# Shaping a nanobody against phosphinothricin N-acetyltransferase

## The target and its site

Phosphinothricin N-acetyltransferase is an enzyme that acetylates the herbicide phosphinothricin. The version used here comes from the Terrabacteria group and may be one domain of a longer protein.

Target sequence: MLGYVHAEVYESLYSKAGFNILALAVLPQAQGQGIGKCLLQGLEDEAKRRGYKFIRLNSADHRLGAHAFYEKVGYTCDKVQKRFIRIF

The site combines several surfaces. The first strand, from Leu2 to Val9, offers a backbone edge with Met1 at its start and Phe19 close by. A helix supplies the nonpolar Ile35, Cys38 and Leu39, then Gln41, Gly42 and Leu43. Further along come charged residues: Asp45 and Glu46 are acidic, while Lys48, Arg49 and Arg50 are basic.

The binder is a nanobody, a single antibody domain that reaches its target mainly through three loops, CDR1, CDR2 and CDR3. Residues are numbered sequentially along each chain, not by an antibody scheme.

Starting binder, the first baseline: EVQLVESGGGLVQPGGSLRLSCAASGVTSSNNIGGWFRQAPGKGREFVATHSRILGTDRTNYADSVKGRFTISRDNAGNSVYLQMNSLRAEDTAVYYCLFLDTLAGRSVIIPAYWGQGTQVTVSS

Structure prediction before any mutation:
């Protein structure tokens, strides 16, 4: 295995179902060769198979390389958001 | 475990043809992306072609350098991927690697990617 994409179903009362990407990883020696783009194409194919209309993700503010990658393959950064957490 | 076995490489003269095969085993879905990458001596691996099947329809993509000369296909079961290479040129000399994406079923989706060990293609007079 040289990489993977992991996505969950993303549903809300306000939108149709789509995917939320939880992880996209490629082994260092396989990076820069288009594997990430192929993985995203595979996820898009699965989204189409399910009738889903979007794929979305969050990326940490400091991950500039990931941001450049997603923009290059056609994703749009449309929001900046604060993450709030409560631990019990 | 997904296992990929490439075959069909060899030595061929310029203008000749070769057909590469990739057999995938241990896959969980036949509706995956199959593809080919290649690595020439002293270079990084580069994209050659992909094939996917969506809702009973096949979709193919090719690198510009091989369009019109190479054709990617797969068997009816989707566990084998083929690359027909025609009008071969010296610059097509490389190790050709099969790429295969497997979709693990479930509500959450995991799609791992695999390479094979490669098959050598040499185009030489």
């Amino acid at each position: 295995m040289l990489g993977y994409v992991h996505a969950e179903v993303y549903e809300s009362l306000y939108s149709k179902a789509g995917f939320n990407i939880l992880a996209l990883a490629v082994l260092p020696q396989a990076q820069g060769q288009g594997i990430g783009k192929c993985l995203l194409q595979g996820l898009e194919d699965e989204a189409k198979r399910r009738g889903y209309k979007f794929i979305r993700l969050n990326s940490a503010d400091h991950r500039l390389g990931a941001h450049a990658f997603y923009e290059k393959v056609g994703y749009t950064c449309d929001k900046v958001q604060k993450r709030f957490i409560r631990i019990f | 475990e997904v296992q990929l076995v490439e075959s069909g490489g060899g030595l061929v003269q310029p203008g000749g043809s070769l057909r590469l095969s990739c057999a995938a085993s241990g896959v969980t879905s036949s509706n995956n992306i199959g593809g080919w990458f290649r690595q020439a001596p002293g270079k990084g691996r580069e994209f050659v072609a992909t094939h996917s099947r969506i809702l009973g329809t096949d979709r193919t993509n090719y690198a510009d350098s091989v369009k019109g000369r190479f054709t990617i296909s797969r068997d009816n079961a989707g566990n084998s991927v083929y690359l027909q290479m025609n009008s071969l040129r010296a610059e097509d000399t490389a190790v050709y690697y099969c790429l295969f994406l497997d979709t693990l079923a479930g509500r959450s989706v995991i799609i791992p990617a695999y390479w094979g060990q490669g098959t050598q293609v040499t185009v030489s007079s």

In the starting model, CDR1 and CDR2 lie over the helix and its charged residues, while the long CDR3 runs beside the first strand and also covers the nonpolar part of the helix. Each candidate below is compared with the baseline of the moment, and replaces it only if it ranks higher. The structures and the outcomes are all computed; however believable they look, none has been measured.

## CDR2 at the charged helix, CDR3 at the first strand

Q: What does p.Arg59Leu do in CDR2, where a long basic side chain gives way to a nonpolar one?

A: The candidate is level with the baseline by the score, so the baseline stays. Arg59 forms a salt bridge with target Asp45 but also sits near the like-charged Lys48. Leu59 has no steady contact with the target. Perhaps the attraction and the repulsion largely offset each other, so that losing both costs little.

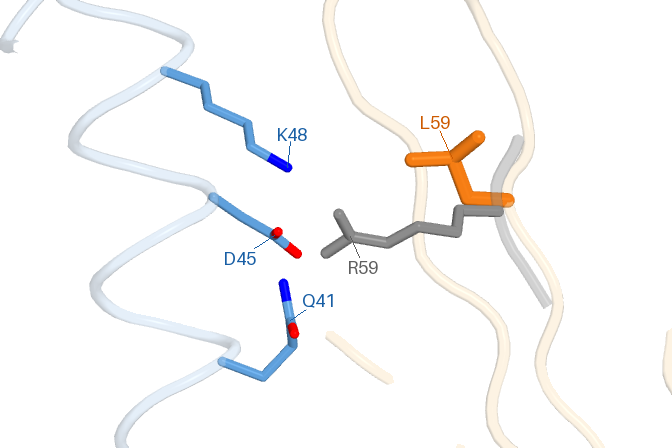
Close-up of p.Arg59Leu with target residues Gln41, Asp45 and Lys48; the old side chain is gray, the new one orange and the target's residues blue. These views use one predicted model apiece and draw its polar contacts as dashes; the text counts only contacts that most of the models share.

Q: What if two aromatic residues come in together, p.Ile54Trp in CDR2 and p.Ile110Phe in CDR3?

A: No clear predicted change; the baseline is kept. Ile54 packs against target Asp45 and Lys48, whereas Trp54 touches Asp45, Glu46 and Arg49. Ile110 rests on His6, and Phe110 reaches Tyr4 as well. Elsewhere, the binder's Ile33 loses its contact with Gly42. The larger rings probably exchange contacts more than they improve them, though the pair cannot be separated.

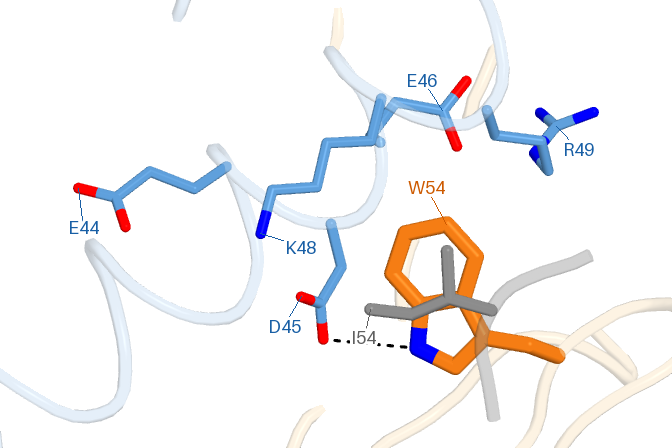
Close-up of p.Ile54Trp with target residues Glu44, Asp45, Glu46, Lys48 and Arg49.

Q: How does the CDR3 pair p.Ile110Thr and p.Pro112Tyr fare beside the first strand?

A: This is a predicted gain, and the candidate becomes the new baseline. Ile110 only packs on target His6, while Thr110 hydrogen-bonds to it. Pro112 touches Met1; Tyr112 covers both Met1 and Tyr4. The backbone of the neighboring Val109 also picks up a hydrogen bond to His6. A polar side chain beside His6 and a broad aromatic one over Met1 and Tyr4 both look suitable, but the result belongs to the pair.

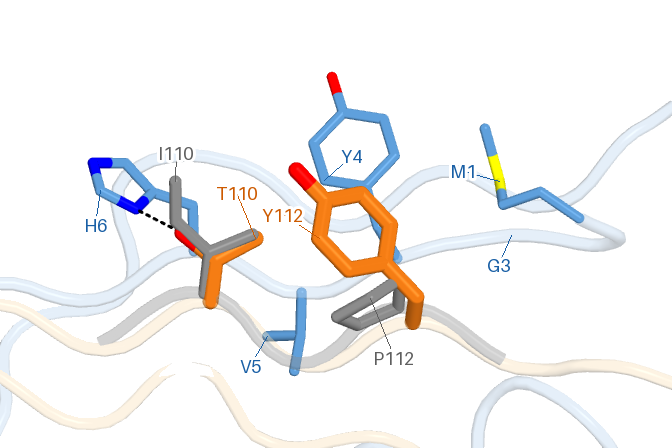
Close-up of p.Pro112Tyr and p.Ile110Thr with target residues Met1, Gly3, Tyr4, Val5 and His6.

## CDR3 between helix and strand

Q: Does a bulkier nonpolar residue suit CDR3 position 101, as in p.Leu101Phe?

A: The candidate is inferior by the score, and the baseline stands. Leu101 packs on target Leu39; Phe101 keeps that contact and adds Cys38. Yet other contacts disappear, among them the hydrogen bond from the binder's Ser52 to Asp45 and the packing of Ile33 on Gly42. The ring may simply be too large here, gaining locally while disturbing its surroundings.

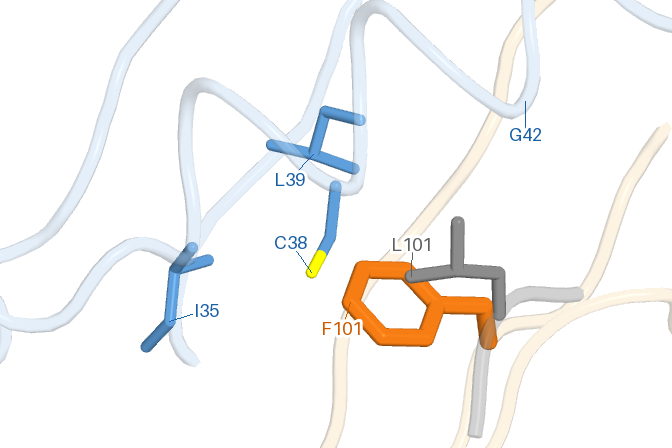
Close-up of p.Leu101Phe with target residues Ile35, Cys38, Leu39 and Gly42.

Q: What does one extra carbon do at CDR3 position 109, in p.Val109Ile?

A: The two rank about equally, so nothing is carried forward. Val109 packs on target Phe19, Leu43 and Glu46, and its backbone bonds to His6 and Ala7. Ile109 preserves all of this and also packs on Ala7, while Ile33 elsewhere in the binder loses Gly42. Both side chains are nonpolar and similar in size, which probably explains the small difference.

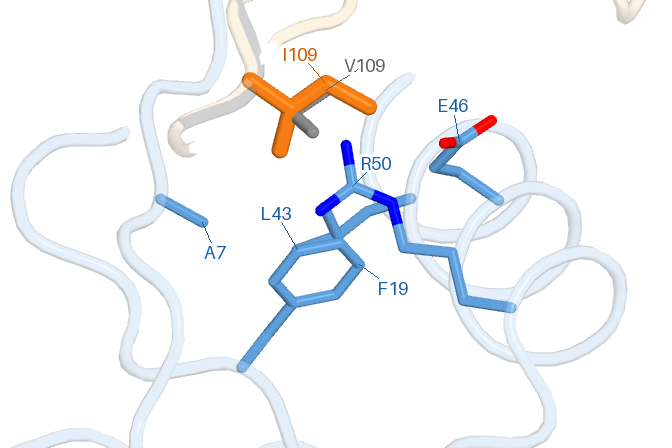
Close-up of p.Val109Ile with target residues Ala7, Phe19, Leu43, Glu46 and Arg50.

Q: What if polar groups enter at two places, p.Leu55Asp in CDR2 and p.Val109His in CDR3?

A: A large predicted loss follows, and the baseline remains. Leu55 packs on target Arg49, but Asp55 makes only marginal contact with it. His109 gains a hydrogen bond to Arg50 while giving up its packing on Leu43 and its backbone bond to His6. Polar histidine is likely a poor substitute for valine beside Phe19 and Leu43, but the two changes' shares in the loss are unknown.

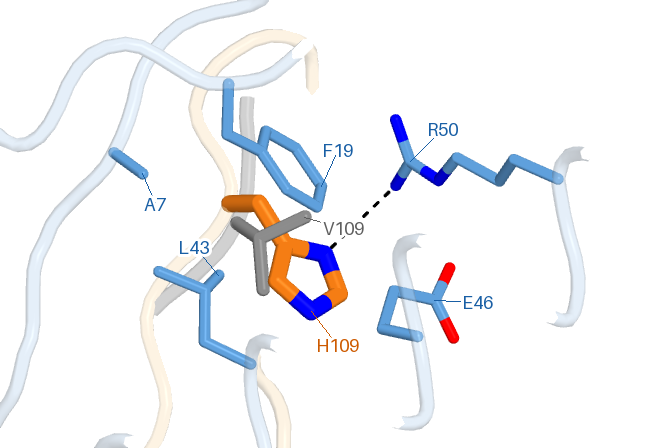
Close-up of p.Val109His with target residues Ala7, Phe19, Leu43, Glu46 and Arg50.

Q: Can p.Ser52Val in CDR2 be combined with p.Tyr114Asn near the end of CDR3?

A: By the score this candidate is inferior, and it is set aside. Ser52 hydrogen-bonds to target Asp45; Val52, which has no polar group in its side chain, merely grazes Gln41. Tyr114 packs on Met1, and the smaller Asn114 has only slight contact with Met1 and Leu2. Both positions lose something, so either change, or both, could be responsible.

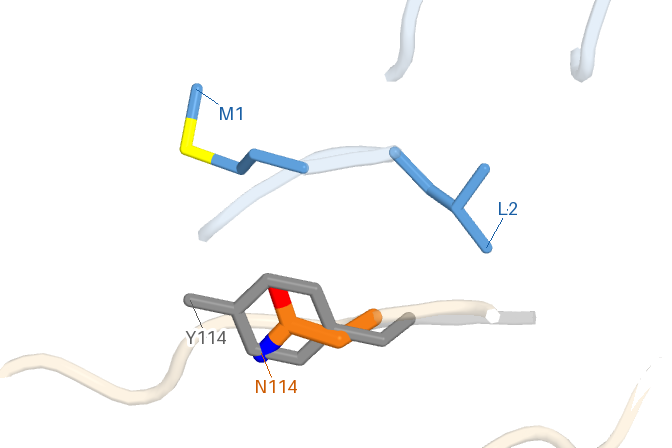
Close-up of p.Tyr114Asn with target residues Met1 and Leu2.

Q: What happens at CDR3 position 107 when p.Arg107Val removes a positive charge?

A: There is a predicted loss, and the baseline holds. The backbone of Arg107 hydrogen-bonds to target Arg50, and Val107 has no steady contact at all. Since that bond comes from the backbone, which valine also has, the contacts do not show why the side chain matters.

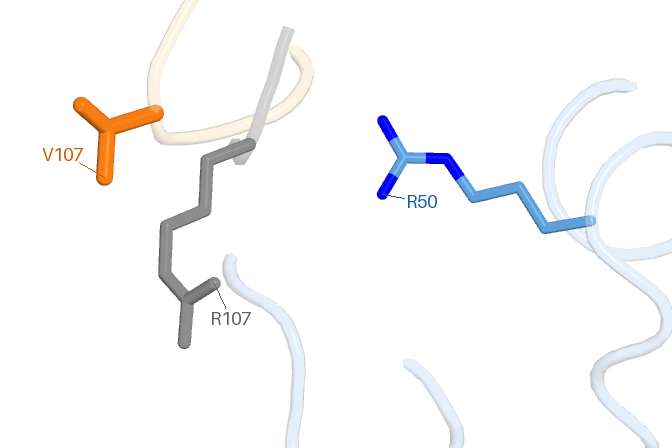
Close-up of p.Arg107Val with target residue Arg50.

Q: Is there room for a larger, polar side chain at CDR3 position 113, as in p.Ala113Thr?

A: The candidate ranks below the baseline, which therefore stays. Ala113 forms backbone bonds with target Leu2 and Gly3 and packs on Leu39. Thr113 retains these, adds a side-chain hydrogen bond to the backbone of Gly3, and touches Ile35. However, the binder's Leu99 loses Cys38 and its Leu101 loses Leu39. The added bulk may disturb this nonpolar packing by more than the new bond repays.

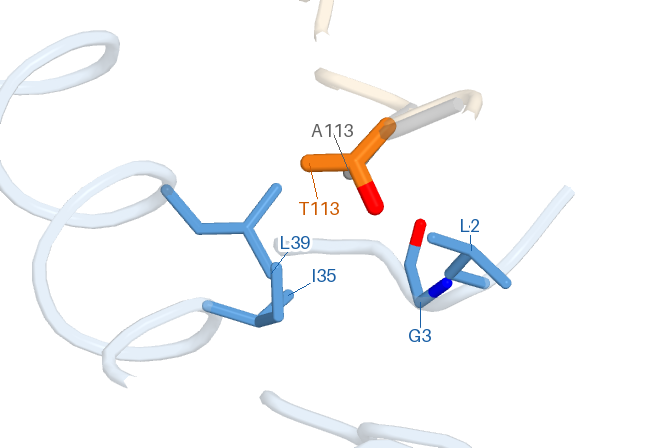
Close-up of p.Ala113Thr with target residues Leu2, Gly3, Ile35 and Leu39.

## CDR2 position 54 beside Lys48 and Arg49

Q: What does trimming one carbon do in CDR2, in p.Ile54Val?

A: The candidate is superior by the score and becomes the baseline. Ile54 packs on target Asp45 and Lys48; Val54 keeps both and adds Arg49. The binder's Leu101 also touches Cys38 again. A slightly smaller nonpolar side chain may fit more comfortably among these charged residues.

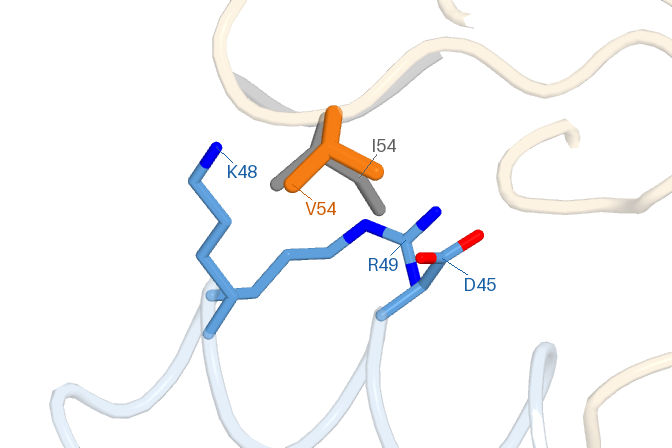
Close-up of p.Ile54Val with target residues Asp45, Lys48 and Arg49.

Q: And a large aromatic residue at the same place, p.Val54Tyr?

A: Here the score points to a loss, so Val54 is retained. Tyr54 still packs on target Lys48 and Arg49 but no longer on Asp45. The backbone of Arg107 gains a hydrogen bond to Arg50, without rescuing the ranking. Tyrosine is probably bulkier than this spot favors.

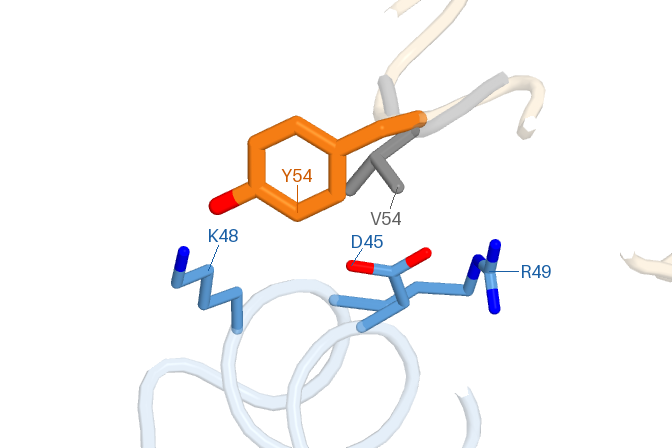
Close-up of p.Val54Tyr with target residues Asp45, Lys48 and Arg49.

## CDR3 position 112 over Met1 and Tyr4

Q: How do two conservative changes behave together, p.Arg59Lys in CDR2 and p.Tyr112Phe in CDR3?

A: They leave the ranking about where it was, and the baseline is unchanged. Arg59 has a salt bridge with target Asp45 and a hydrogen bond to Gln41; Lys59 keeps only the salt bridge. Phe112 packs on Met1 and Tyr4 just as Tyr112 does. Charge survives at one position and aromaticity at the other, which may be why little moves.

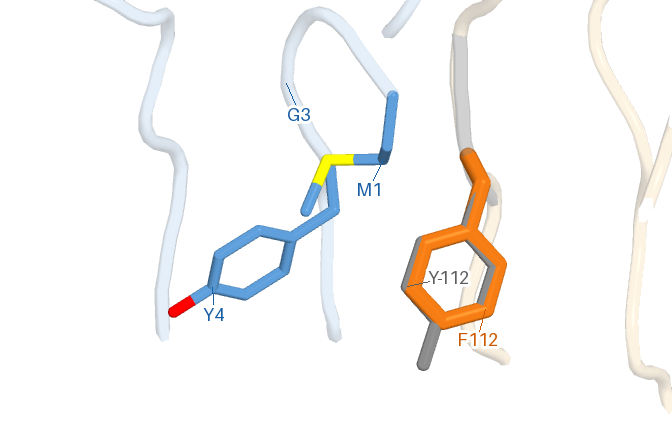
Close-up of p.Tyr112Phe with target residues Met1, Gly3 and Tyr4.

Q: What does p.Tyr112Phe do alone?

A: Again the candidate and the baseline are about equal, and Tyr112 stays. The ring packs on target Met1 and Tyr4 with or without its hydroxyl, and the backbone of Arg107 gains a bond to Arg50. The aromatic surface, rather than the hydroxyl, is likely what counts at this position.

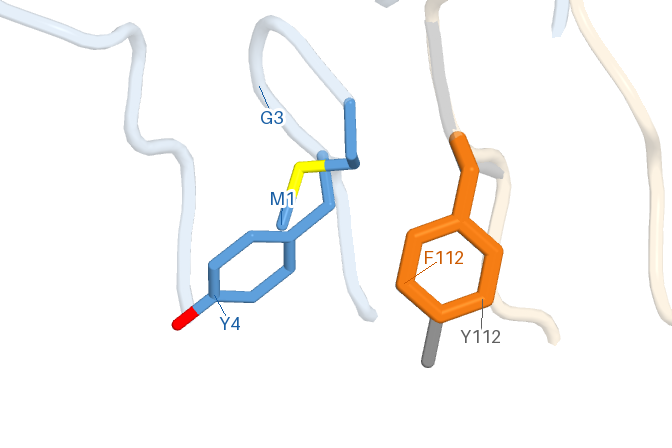
Close-up of p.Tyr112Phe alone with target residues Met1, Gly3 and Tyr4.

## CDR1 and CDR2 over the helix

Q: Two changes now face Arg49: p.Asn31Asp in CDR1 and p.Leu55Tyr in CDR2. What follows?

A: A predicted loss, so neither is kept. Asn31 and Leu55 both pack on target Arg49. Asp31 adds a salt bridge to it, and Tyr55 adds a side-chain hydrogen bond to its backbone. On paper the contacts improve, so they do not explain the lower rank, nor do they show which change is to blame.

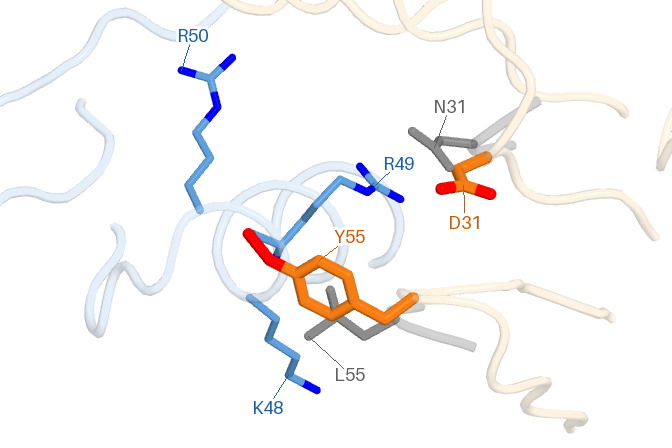
Close-up of p.Leu55Tyr and p.Asn31Asp with target residues Lys48, Arg49 and Arg50.

Q: What if two lysines arrive, p.Ile33Lys in CDR1 and p.Val54Lys in CDR2?

A: The candidate falls far below the baseline, which stands. Ile33 packs on target Gln41 and Gly42, while Lys33 has just a hydrogen bond to Gln41. Val54 packs on Asp45, Lys48 and Arg49; Lys54 has no steady contact. The backbone bond from the binder's Arg53 to Arg49 goes too. Extra positive charge near Lys48 and Arg49 is probably unwelcome, though the loss cannot be divided between the lysines.

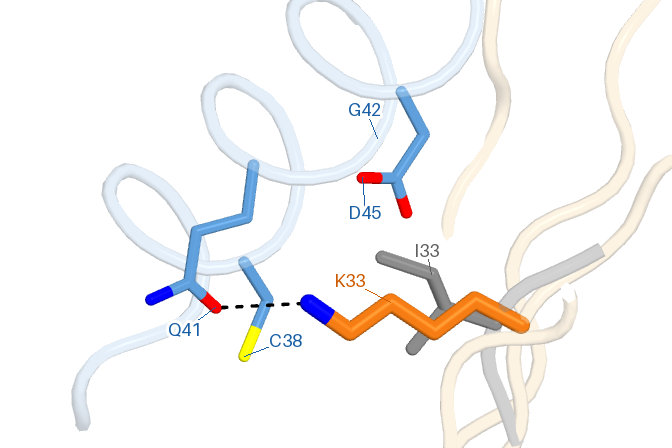
Close-up of p.Ile33Lys with target residues Cys38, Gln41, Gly42 and Asp45.

## CDR2 and CDR3 at the charged and nonpolar surfaces

Q: Does p.Arg59Pro in CDR2 work alongside p.Ala105Asp in CDR3?

A: The pair is inferior by the score and is not adopted. Arg59 has its hydrogen bond to target Gln41 and salt bridge with Asp45, and Pro59 has neither. Ala105 makes little contact, whereas Asp105 forms salt bridges with Arg49 and Arg50 but lies near the like-charged Glu46. Repulsion from Glu46 may offset part of the benefit; the separate effects remain unknown.

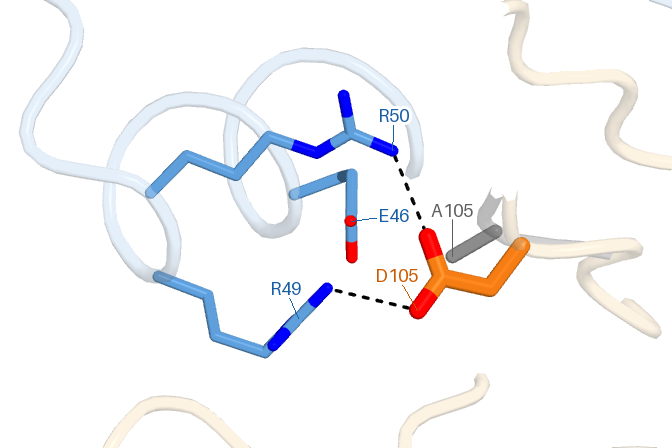
Close-up of p.Ala105Asp with target residues Glu46, Arg49 and Arg50.

Q: What becomes of CDR3 with p.Leu99Lys and p.Tyr114Asn together?

A: The predicted loss is large, and the baseline continues. Leu99 packs on target Cys38 and Tyr114 on Met1. Neither replacement settles into a position the model can place with confidence, so its contacts cannot be read. A charged lysine is likely ill suited to the nonpolar surface around Cys38, but the asparagine may contribute as well.

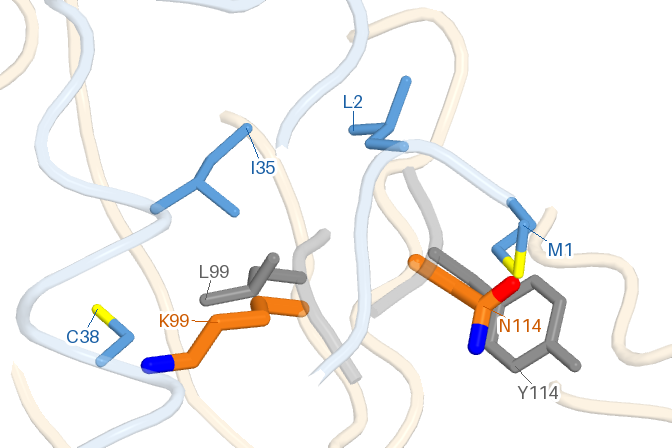
Close-up of p.Leu99Lys and p.Tyr114Asn with target residues Met1, Leu2, Ile35 and Cys38.

## CDR1 position 33 and CDR2 position 59

Q: What does p.Ile33Leu do in CDR1, where only the branching of the side chain changes?

A: It brings a predicted gain, and the candidate becomes the baseline. Ile33 packs on target Gln41 and Gly42, Leu33 on Gln41 alone. The binder's Asn31 also loses its packing on Arg49, and Leu101 its contact with Cys38. With fewer contacts and a better rank, the listed interactions do not explain the result.

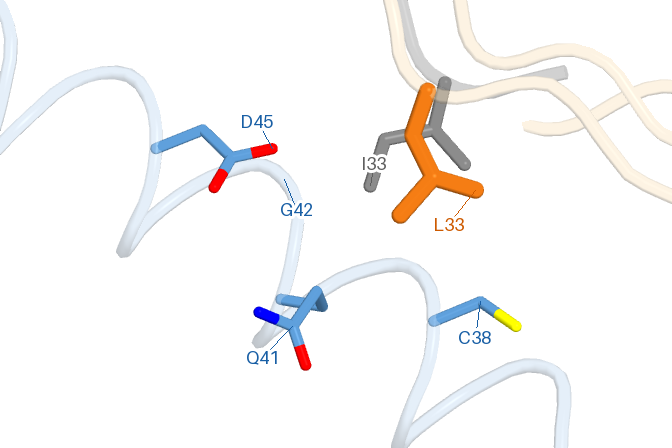
Close-up of p.Ile33Leu with target residues Cys38, Gln41, Gly42 and Asp45.

Q: How does p.Arg59Lys behave alone in CDR2?

A: It is neither better nor worse to any clear degree, so Arg59 stays. Both side chains form a salt bridge with target Asp45, and Lys59 also sits near the like-charged Lys48. Keeping the positive charge probably keeps most of what arginine offers.

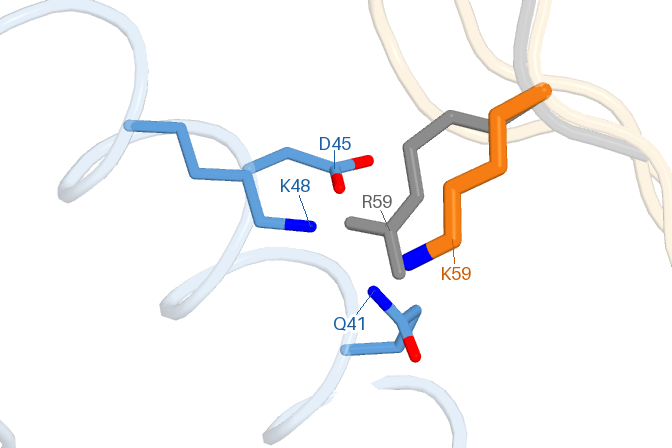
Close-up of p.Arg59Lys with target residues Gln41, Asp45 and Lys48.

## The complete interface

The best candidate overall is the baseline carrying p.Ile33Leu, p.Ile54Val, p.Ile110Thr and p.Pro112Tyr. It ranks far above the starting design, and its interface is modelled with confidence.

Final binder sequence: EVQLVESGGGLVQPGGSLRLSCAASGVTSSNNLGGWFRQAPGKGREFVATHSRVLGTDRTNYADSVKGRFTISRDNAGNSVYLQMNSLRAEDTAVYYCLFLDTLAGRSVTIYAYWGQGTQVTVSS

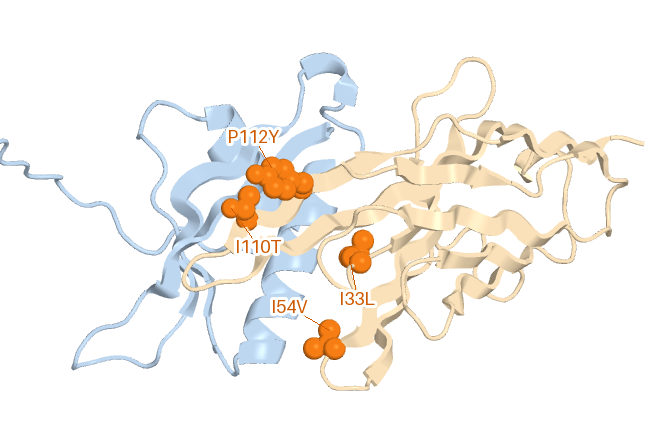
The whole final complex, with the target in pale blue, the binder in pale orange and the side chains that differ from the start as orange spheres.

## What this target wants from a binder

Along the first strand, the predictions favor a CDR3 that pairs through its backbone: Val109 with Ala7, Ile111 with Val5, and Ala113 with Leu2 and Gly3. Position 109 accepts valine or isoleucine. Histidine there appears only in a much poorer pair, so the warning against it is tentative. Position 112 suits an aromatic ring over Met1 and Tyr4, with tyrosine and phenylalanine about equal. Threonine at 110 can hydrogen-bond to His6, but its benefit was never separated from that of Tyr112.

Against the nonpolar part of the helix, the predictions favor leucine over phenylalanine at 101 and alanine over threonine at 113. More contact at the changed residue does not guarantee a better rank. Leucine at 99 and tyrosine at 114 look worth keeping, though their replacements were tried only in combinations.

Over the charged part of the helix, a compact nonpolar residue is favored at 54, where valine outranks isoleucine and tyrosine. Leucine is favored over isoleucine at 33, for reasons the contacts leave open. Lysines at 33 and 54 together are best avoided. Position 59 is forgiving: arginine, lysine and even leucine rank alike, so its salt bridge with Asp45 seems optional. Arginine outranks valine at 107, again without a clear explanation. Changes at 31, 52, 55 and 105 came only in poorer pairs, so keeping the original residues there is the cautious choice.